What a minibinder needs at the surface of a DUF427 protein

The target is a DUF427 domain-containing protein from Mycobacteriales, possibly a single domain of it.

Target sequence: MTPGHSSGRPVHLPTAEYPITVTRTGRQVTVRIGGEIIADTADALTLAEGDRPAVQYIPLADVKRDLLTRTATTSYCPFKGDAAYYTVTTSAGQTVADAIWTYEEPFPAVAAIAGHVAFYPDKAEISQQDSGA

Starting minibinder sequence: RLTARERYEARYARYREAIRRLIARYLRRGLRPEPSQVSEIMEAIAGRIDPEMRANIASEVKEELERRLQ

Here is the predicted structure of the unmutated complex.
């Protein structure tokens, strides 16, 4: 398939000078919104891109999915593909629009994040603790 | 003839600086932006960019505010 054909959107591959890695976090990751635990997992993945802060990708199965509503919002990353979004409505009724993103069909370079979601750190409290302490 | 890395970093720097400038306007007026106000600024300037880029900028901005407001 010829790059840059009908869509016209750029596709970028990670390089040695701009790496993207996905590794197991190895720690418990907990996400809270309004004090309520929305996600809690020992199976998070850490995505690191260049020198940027790492992002926690959480298995969707470890998220309180009954609190999530998939929205019509989309965005595009030339390294990762099309992102889809969820709004979170807490049990107390607090609604946080598009707090979660996910790549349902990630590009091959980051295929491991399929089935995972990530939270915006300005919309949720994300914490980690040692799993083997 | 910028590489993919250099183009990405230039976009990152532009969005980060725009967000920092708006927050600095609060601080110059003696105002302390609440977390929700920071999220509103992020949404207005960077709501539809790469989510990792947005999230990374948000993390850097929150850390800077915590240092300045302690």

Every structure here is a model, and each verdict on whether a mutation strengthens, weakens or maintains binding comes from computation rather than measurement.

1. With the starting design as the baseline, what does Ser39→Glu/Glu43→Lys/Asp50→Asn do to the binder's second helix and the loop after it? Prediction: The variant scores far below the baseline, and no reliable complex emerges. In the baseline, Ser39 hydrogen-bonds to target Asp122, Glu43 forms a salt bridge with target Lys123, and Asp50 rests against target Cys77. The mutations would put an acid beside the target's aspartate and a base beside its lysine. Repulsion is a plausible cause, though the three changes cannot be separated.

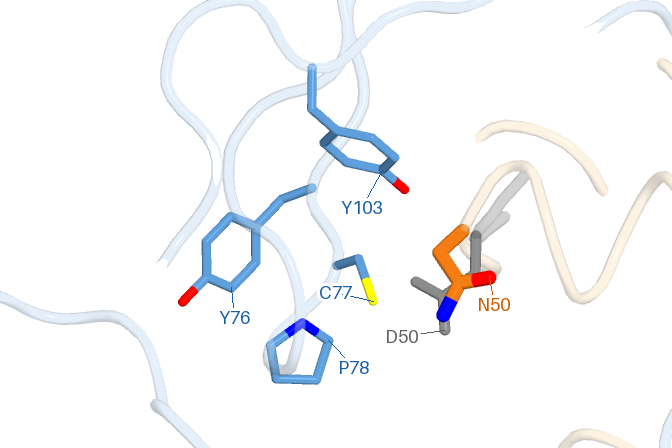
Asp50→Asn is shown near target Tyr76, Cys77, Pro78 and Tyr103, with the old side chain gray, the new one orange and the target's residues blue. In every panel, a dashed line is a polar contact in that particular model; the text goes by what most predictions agree on, which may be fewer bonds.

2. How does the binder fare with Arg7→Phe in the first helix and Pro51→Leu/Arg54→Tyr in the third? Prediction: It is expected to be a much weaker binder, with no dependable placement on the target. Arg7 has no lasting contact to lose, but Pro51 lies against target Trp101 and Tyr120, and Arg54 leans on Tyr120 while pairing with target Asp122. Leucine may fit the aromatic surface less well than proline's compact ring, and tyrosine cannot supply the salt bridge. Either could contribute.

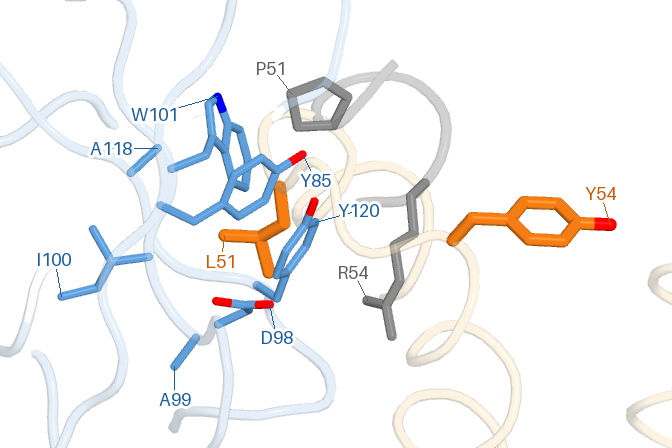
Pro51→Leu/Arg54→Tyr is overlaid on the baseline's pose, near target Tyr85, Asp98, Trp101 and Tyr120.

3. What follows from Tyr8→Asn in the first helix together with Ala55→Phe/Ala58→Arg in the third? Prediction: Predicted affinity is far lower, and the binder's position becomes uncertain. Baseline Tyr8 touches target Phe79, an aromatic contact that asparagine would struggle to replace. Ala55 sits against target Trp101, Tyr120 and Pro121, and Ala58 against target Asp122. Such short side chains suggest a close approach of the helix, which bulky replacements could obstruct, even if arginine's charge suits Asp122.

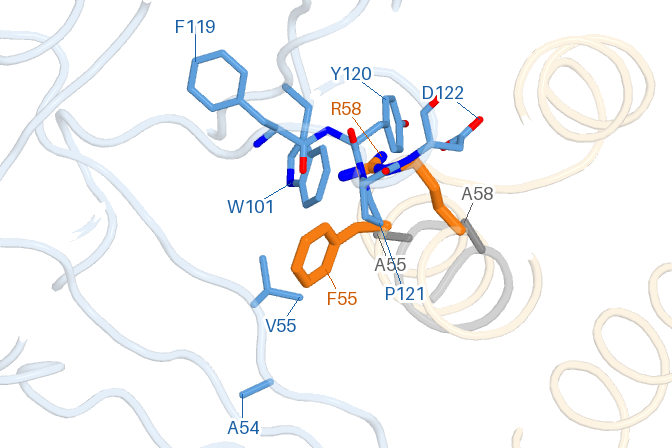
Ala55→Phe/Ala58→Arg is superimposed on the baseline's pose, beside target Trp101, Tyr120, Pro121 and Asp122.

4. What is the effect of Arg48→Pro, in the loop between the second and third helices? Prediction: The mutation is predicted to be harmless, scoring about level with the baseline. Arg48 lies against target Thr73 and makes a salt bridge with target Asp98, whereas proline only grazes target Thr73, Ser75 and Tyr85. The salt bridge may be worth little, or a stiffer loop may offset its loss. With nothing gained, the baseline keeps its arginine.

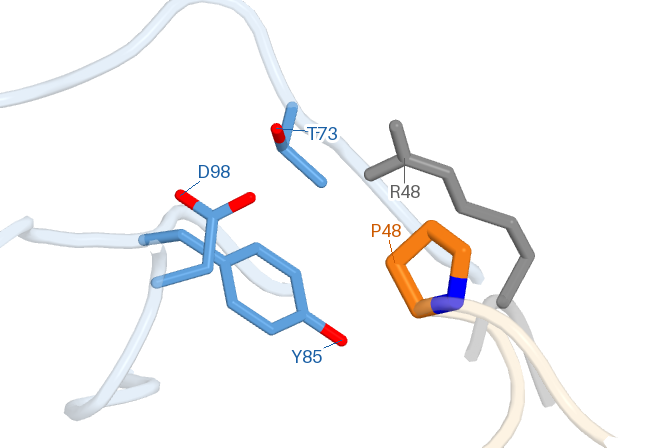
Arg48→Pro appears with target Thr73, Tyr85 and Asp98.

5. Where does Tyr8→Arg/Arg54→Lys/Lys62→Ser, spanning the first and third helices, leave the design? Prediction: It scores below the baseline. The binder shifts on the target, and none of the new residues holds a lasting contact. Gone are Tyr8's packing with target Phe79, Arg54's contacts with target Tyr120 and Asp122, and Lys62's hydrogen bond to the backbone of target Pro121. Binder Glu43 also loses its salt bridge to target Lys123. Keeping a positive charge at position 54 does not preserve the pairing with Asp122, at least alongside these other mutations.

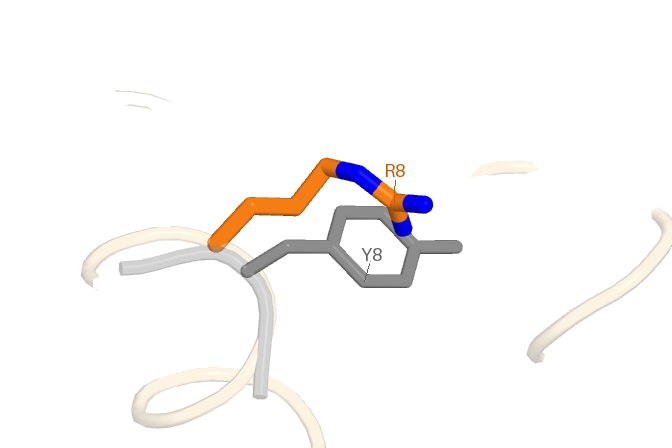
Tyr8→Arg is shown with the old binder laid onto the new pose, and no target residue lies near enough to be drawn.

6. What happens with Pro51→His alone, at the start of the third helix? Prediction: It is predicted to be very harmful, leaving no credible bound arrangement. This single mutation isolates the importance of the proline that packs against target Trp101 and Tyr120. Proline offers a small nonpolar ring and suits the first turn of a helix. Histidine is larger, more polar and less restrictive of the backbone, so it may spoil both the fit and the local shape.

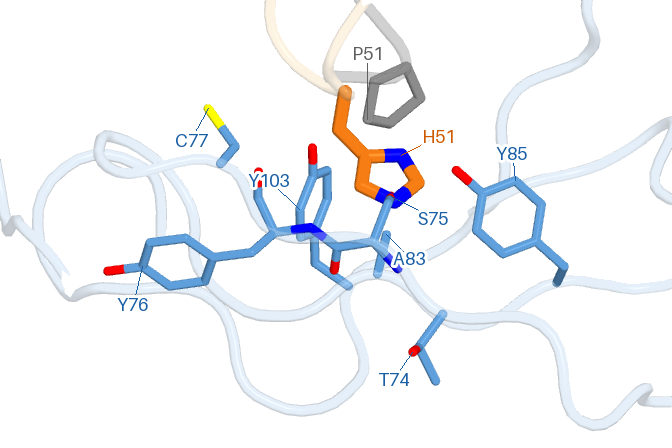
Pro51→His is overlaid on the baseline's pose, among target Ser75, Cys77, Ala83, Tyr85 and Tyr103.

7. How does Ala4→Tyr/Ser39→Arg/Arg54→Leu, one mutation in each helix, compare with the baseline? Prediction: A far weaker binder is expected, and the model finds no trustworthy pose. Tyrosine adds bulk where Ala4 meets target His12. Leucine gives up Arg54's salt bridge to target Asp122, and the new Arg39, which replaces a serine hydrogen-bonded to that same aspartate, does not rescue the design. A charge probably has to be well positioned to count, although the blame here cannot be assigned to one mutation.

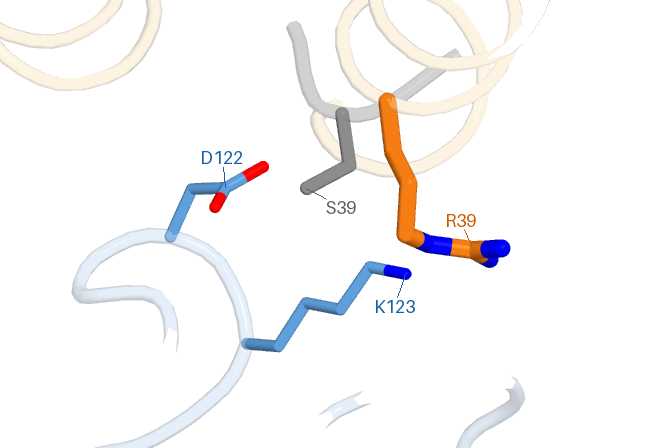
Ser39→Arg is drawn with target Asp122 and Lys123.

8. What comes of Arg5→Ile in the first helix, combined with Asp50→Tyr/Pro51→Trp where the loop enters the third? Prediction: The variant falls far below the baseline, with no convincing complex. The original residues touch target Tyr18 (Arg5), Cys77 (Asp50), and Trp101 and Tyr120 (Pro51). An aromatic patch might seem to invite aromatic partners, but these large rings probably need more room than is available. Given the histidine result, losing Pro51 could be explanation enough.

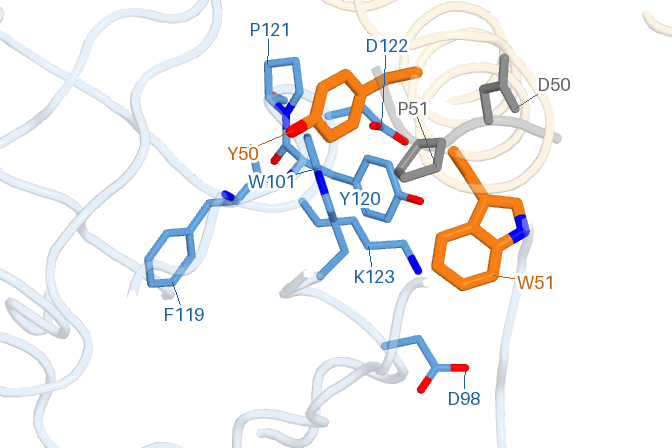
Asp50→Tyr/Pro51→Trp is placed on the baseline's pose, near target Asp98, Trp101, Tyr120 and Asp122.

9. What does Lys62→Leu do, farther along the third helix? Prediction: Predicted affinity is higher. Lysine's hydrogen bond to the backbone of target Pro121 gives way to leucine packing against Pro121 and Asp122. Elsewhere, binder Glu9 gains contact with target Tyr18. Covering the proline ring with a nonpolar side chain is plausibly worth more than a hydrogen bond from a flexible lysine, for which water competes. Leu62 joins the baseline.

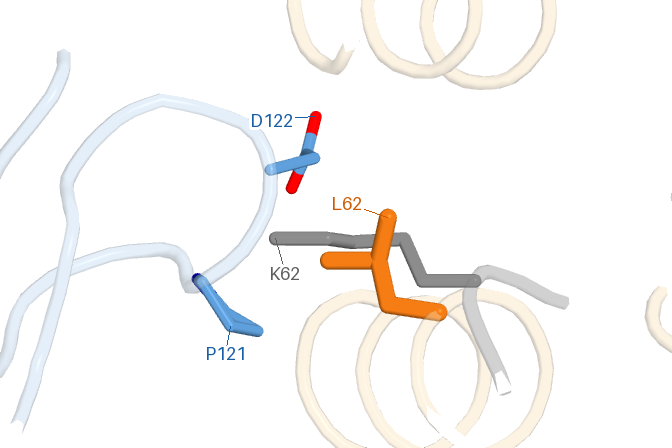
Lys62→Leu is seen next to target Pro121 and Asp122.

10. On that baseline, what is the result of Ala55→Gly in the third helix? Prediction: The design is expected to bind much more weakly, and its docking is no longer reliable. Alanine's methyl group nestles against target Trp101 and Tyr120. Glycine removes this packing and also tends to destabilize helices, and either effect may matter. Taken with the variant containing Phe55, this suggests a narrow size requirement, though only glycine is tested alone.

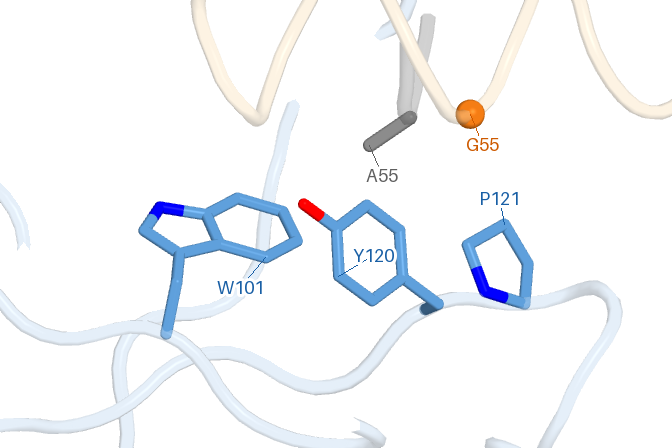
Ala55→Gly is shown against target Trp101, Tyr120 and Pro121.

11. How does the binder respond to Ser36→Asn/Asp50→Val/Glu52→Gln, running from the second helix into the third? Prediction: It scores far below the baseline and has no well-defined pose. Ser36 makes no persistent contact, and Asp50 only brushes target Ser75, Tyr76 and Cys77. Glu52, in contrast, hydrogen-bonds to target Tyr57, Trp101 and Tyr103 and forms a salt bridge with target Lys80. Neutralizing it is the likeliest cause, but Asp50 may also matter, since an aspartate just before a helix often stabilizes its first turn.

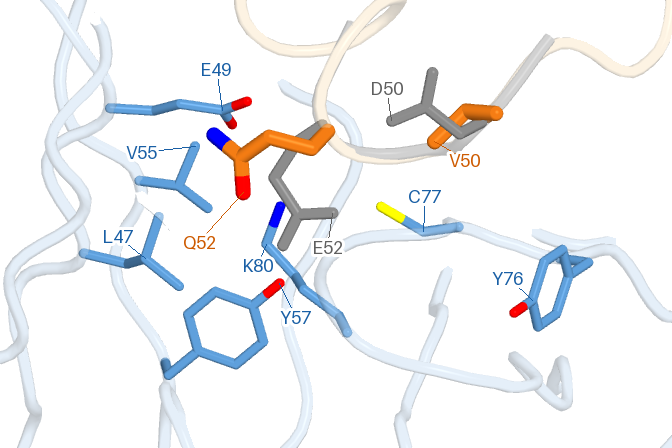
Asp50→Val/Glu52→Gln appears near target Tyr57, Tyr76, Cys77 and Lys80.

12. What about Ser39→Ala in the second helix with Pro51→Gln/Arg54→Lys in the third? Prediction: The combination is predicted to be severely harmful, and the binder cannot be placed with confidence. Alanine cannot make Ser39's side-chain hydrogen bond to target Asp122. Glutamine puts a flexible polar group where Pro51 packs against target Ala83, Trp101 and Tyr120, and lysine lacks the broad, flat head that Arg54 offers near Tyr120 and Asp122. The earlier single mutation makes position 51 the leading suspect.

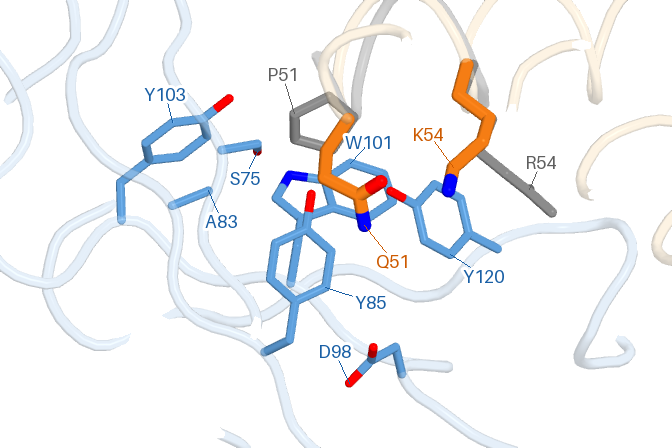
Pro51→Gln/Arg54→Lys is superimposed on the baseline's pose, with target Ala83, Tyr85, Trp101 and Tyr120.

13. What does Glu52→Asp, a shorter acid near the start of the third helix, do? Prediction: This variant is expected to be a stronger binder. Aspartate keeps the hydrogen bonds to target Tyr57, Trp101 and Tyr103, the packing with Lys80 and Trp101, and the salt bridge to Lys80. Its only new neighbor is target Glu49, a like charge, so the contacts do not explain the gain. Perhaps the shorter side chain sacrifices less flexibility on binding. Asp52 is carried forward with Leu62.

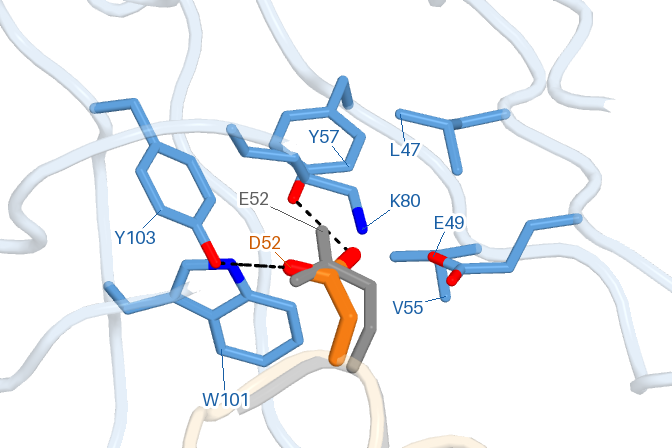
Glu52→Asp is drawn among target Glu49, Tyr57, Lys80, Trp101 and Tyr103.

14. How does Arg5→Leu/Ser39→Gly/Glu63→Ala, touching each of the helices, turn out? Prediction: It scores above the baseline. Arg5 only skims target His12 in the baseline, while Leu5 packs against target Tyr18, and binder Glu9 gains a salt bridge to target Arg52. Gly39 gives up serine's hydrogen bond and hardly reaches target Asp122, so that bond is dispensable in this setting. Position 63 has no lasting contact before or after. Better seating of the first helix is a reasonable reading, but no mutation can claim the credit alone. All three enter the baseline.

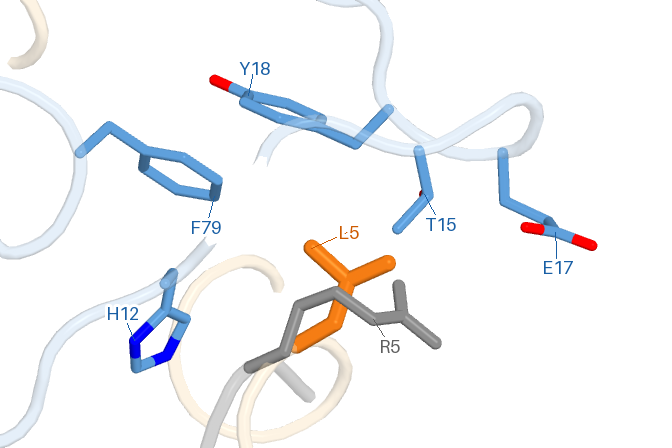
Arg5→Leu is shown with target His12, Thr15, Glu17, Tyr18 and Phe79.

15. What is the consequence of Glu60→Leu in the third helix? Prediction: Predicted affinity is lower. Both side chains pack against target Pro53, so the contacts give no clear reason. Leucine may leave nonpolar surface exposed to water while adding no useful packing. What helps beside target Pro121 does not carry over to this proline, and Glu60 stays.

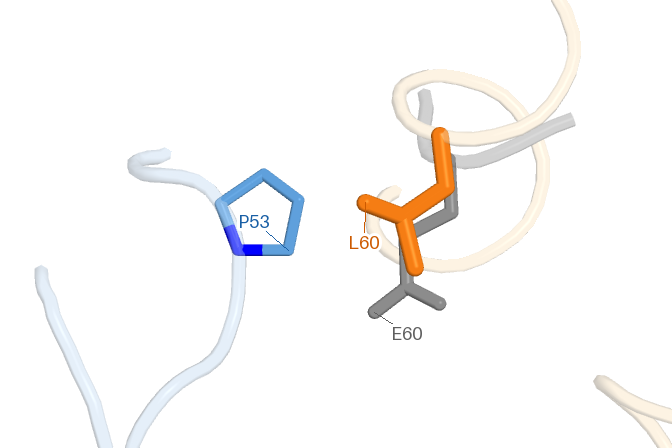
Glu60→Leu appears beside target Pro53.

16. What does Glu43→Gln, which swaps an acid for an amide in the second helix, bring? Prediction: A weaker binder is expected. The salt bridge to target Lys123 dwindles to a glancing touch. Binder Met42 gains contact with target Asp122, but Leu62 loses its own, and Tyr8 comes away from target Tyr18. Because glutamine is nearly the same shape as glutamate, the charge itself appears to help hold the binder in place. Glu43 is retained.

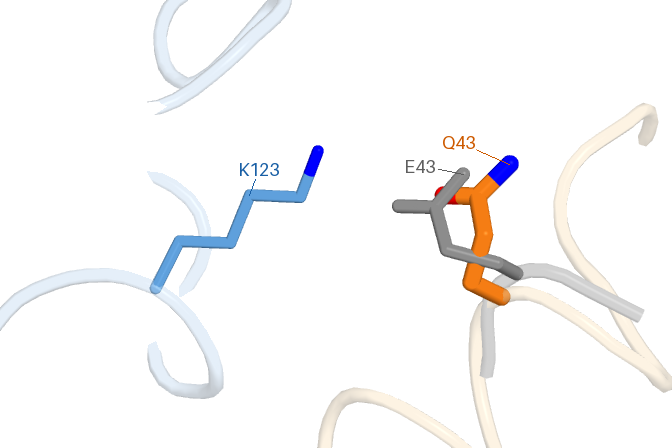
Glu43→Gln is seen with target Lys123.

17. How does Ala4→Thr, early in the first helix, affect the design? Prediction: It is predicted to be harmful. Threonine still packs against target His12, but the salt bridge between binder Glu9 and target Arg52 disappears. A branched side chain that is less comfortable in a helix may nudge this segment out of position. The baseline keeps Ala4.

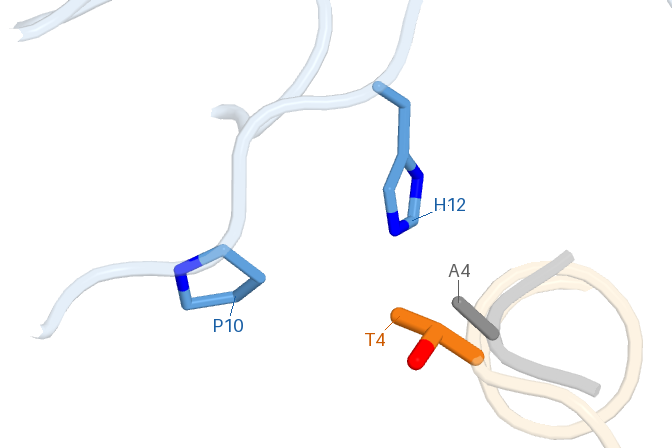
Ala4→Thr is drawn near target Pro10 and His12.

18. What results from Asp52→Glu/Arg54→Val/Ala58→Phe, all in the third helix? Prediction: The variant scores far below the baseline, without a dependable model of the complex. Glutamate at position 52 reaches target Tyr57, Lys80, Trp101 and Tyr103 in earlier baselines, so its return is unlikely to explain so large a drop. More probably, valine forfeits Arg54's contacts with target Tyr120 and Asp122, phenylalanine crowds the spot where Ala58 meets target Pro121 and Asp122, or both.

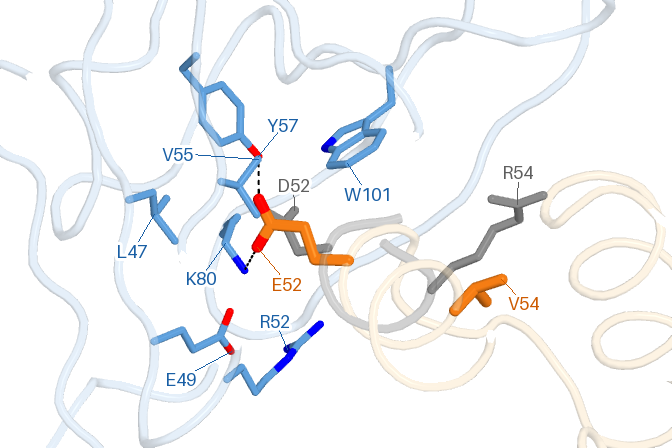
Asp52→Glu/Arg54→Val is shown with target Glu49, Arg52, Tyr57, Lys80 and Trp101.

The best design overall is variant 14, which carries Arg5→Leu/Ser39→Gly/Glu52→Asp/Lys62→Leu/Glu63→Ala. It scores far above the starting design, and its interface is modelled with confidence.

Final minibinder sequence: RLTALERYEARYARYREAIRRLIARYLRRGLRPEPSQVGEIMEAIAGRIDPDMRANIASEVLAELERRLQ

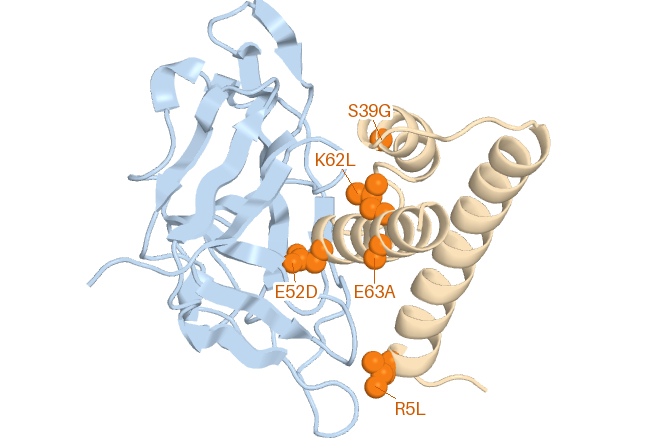
The whole final complex is shown with the target pale blue, the binder pale orange and the side chains that differ from the start as orange spheres.

What does this target want from a binder? The predictions favor a closely fitted third helix, with Pro51 and Ala55 against the aromatic surface around target Trp101 and Tyr120. Position 52 calls for an acid, preferably aspartate, to engage target Tyr57, Lys80, Trp101 and Tyr103. Leucine suits position 62, over target Pro121. Arg54, paired with target Asp122, is worth keeping, as are Asp50 and the small Ala58, although these are changed only in combinations.

On the flanks, the predictions favor a negative charge at position 43 for target Lys123 and alanine at position 4 against target His12. In the best design, Leu5, Tyr8 and Glu9 gather around target Tyr18, with Tyr8 also meeting target Phe79 and Glu9 pairing with target Arg52. Arg48 and Ser39 appear replaceable. The changes to avoid are replacing Pro51, shrinking Ala55, neutralizing Glu43, and introducing Thr4 or Leu60. Variants that neutralize position 52 or put bulky residues at 55 or 58 also score poorly, though always alongside other mutations.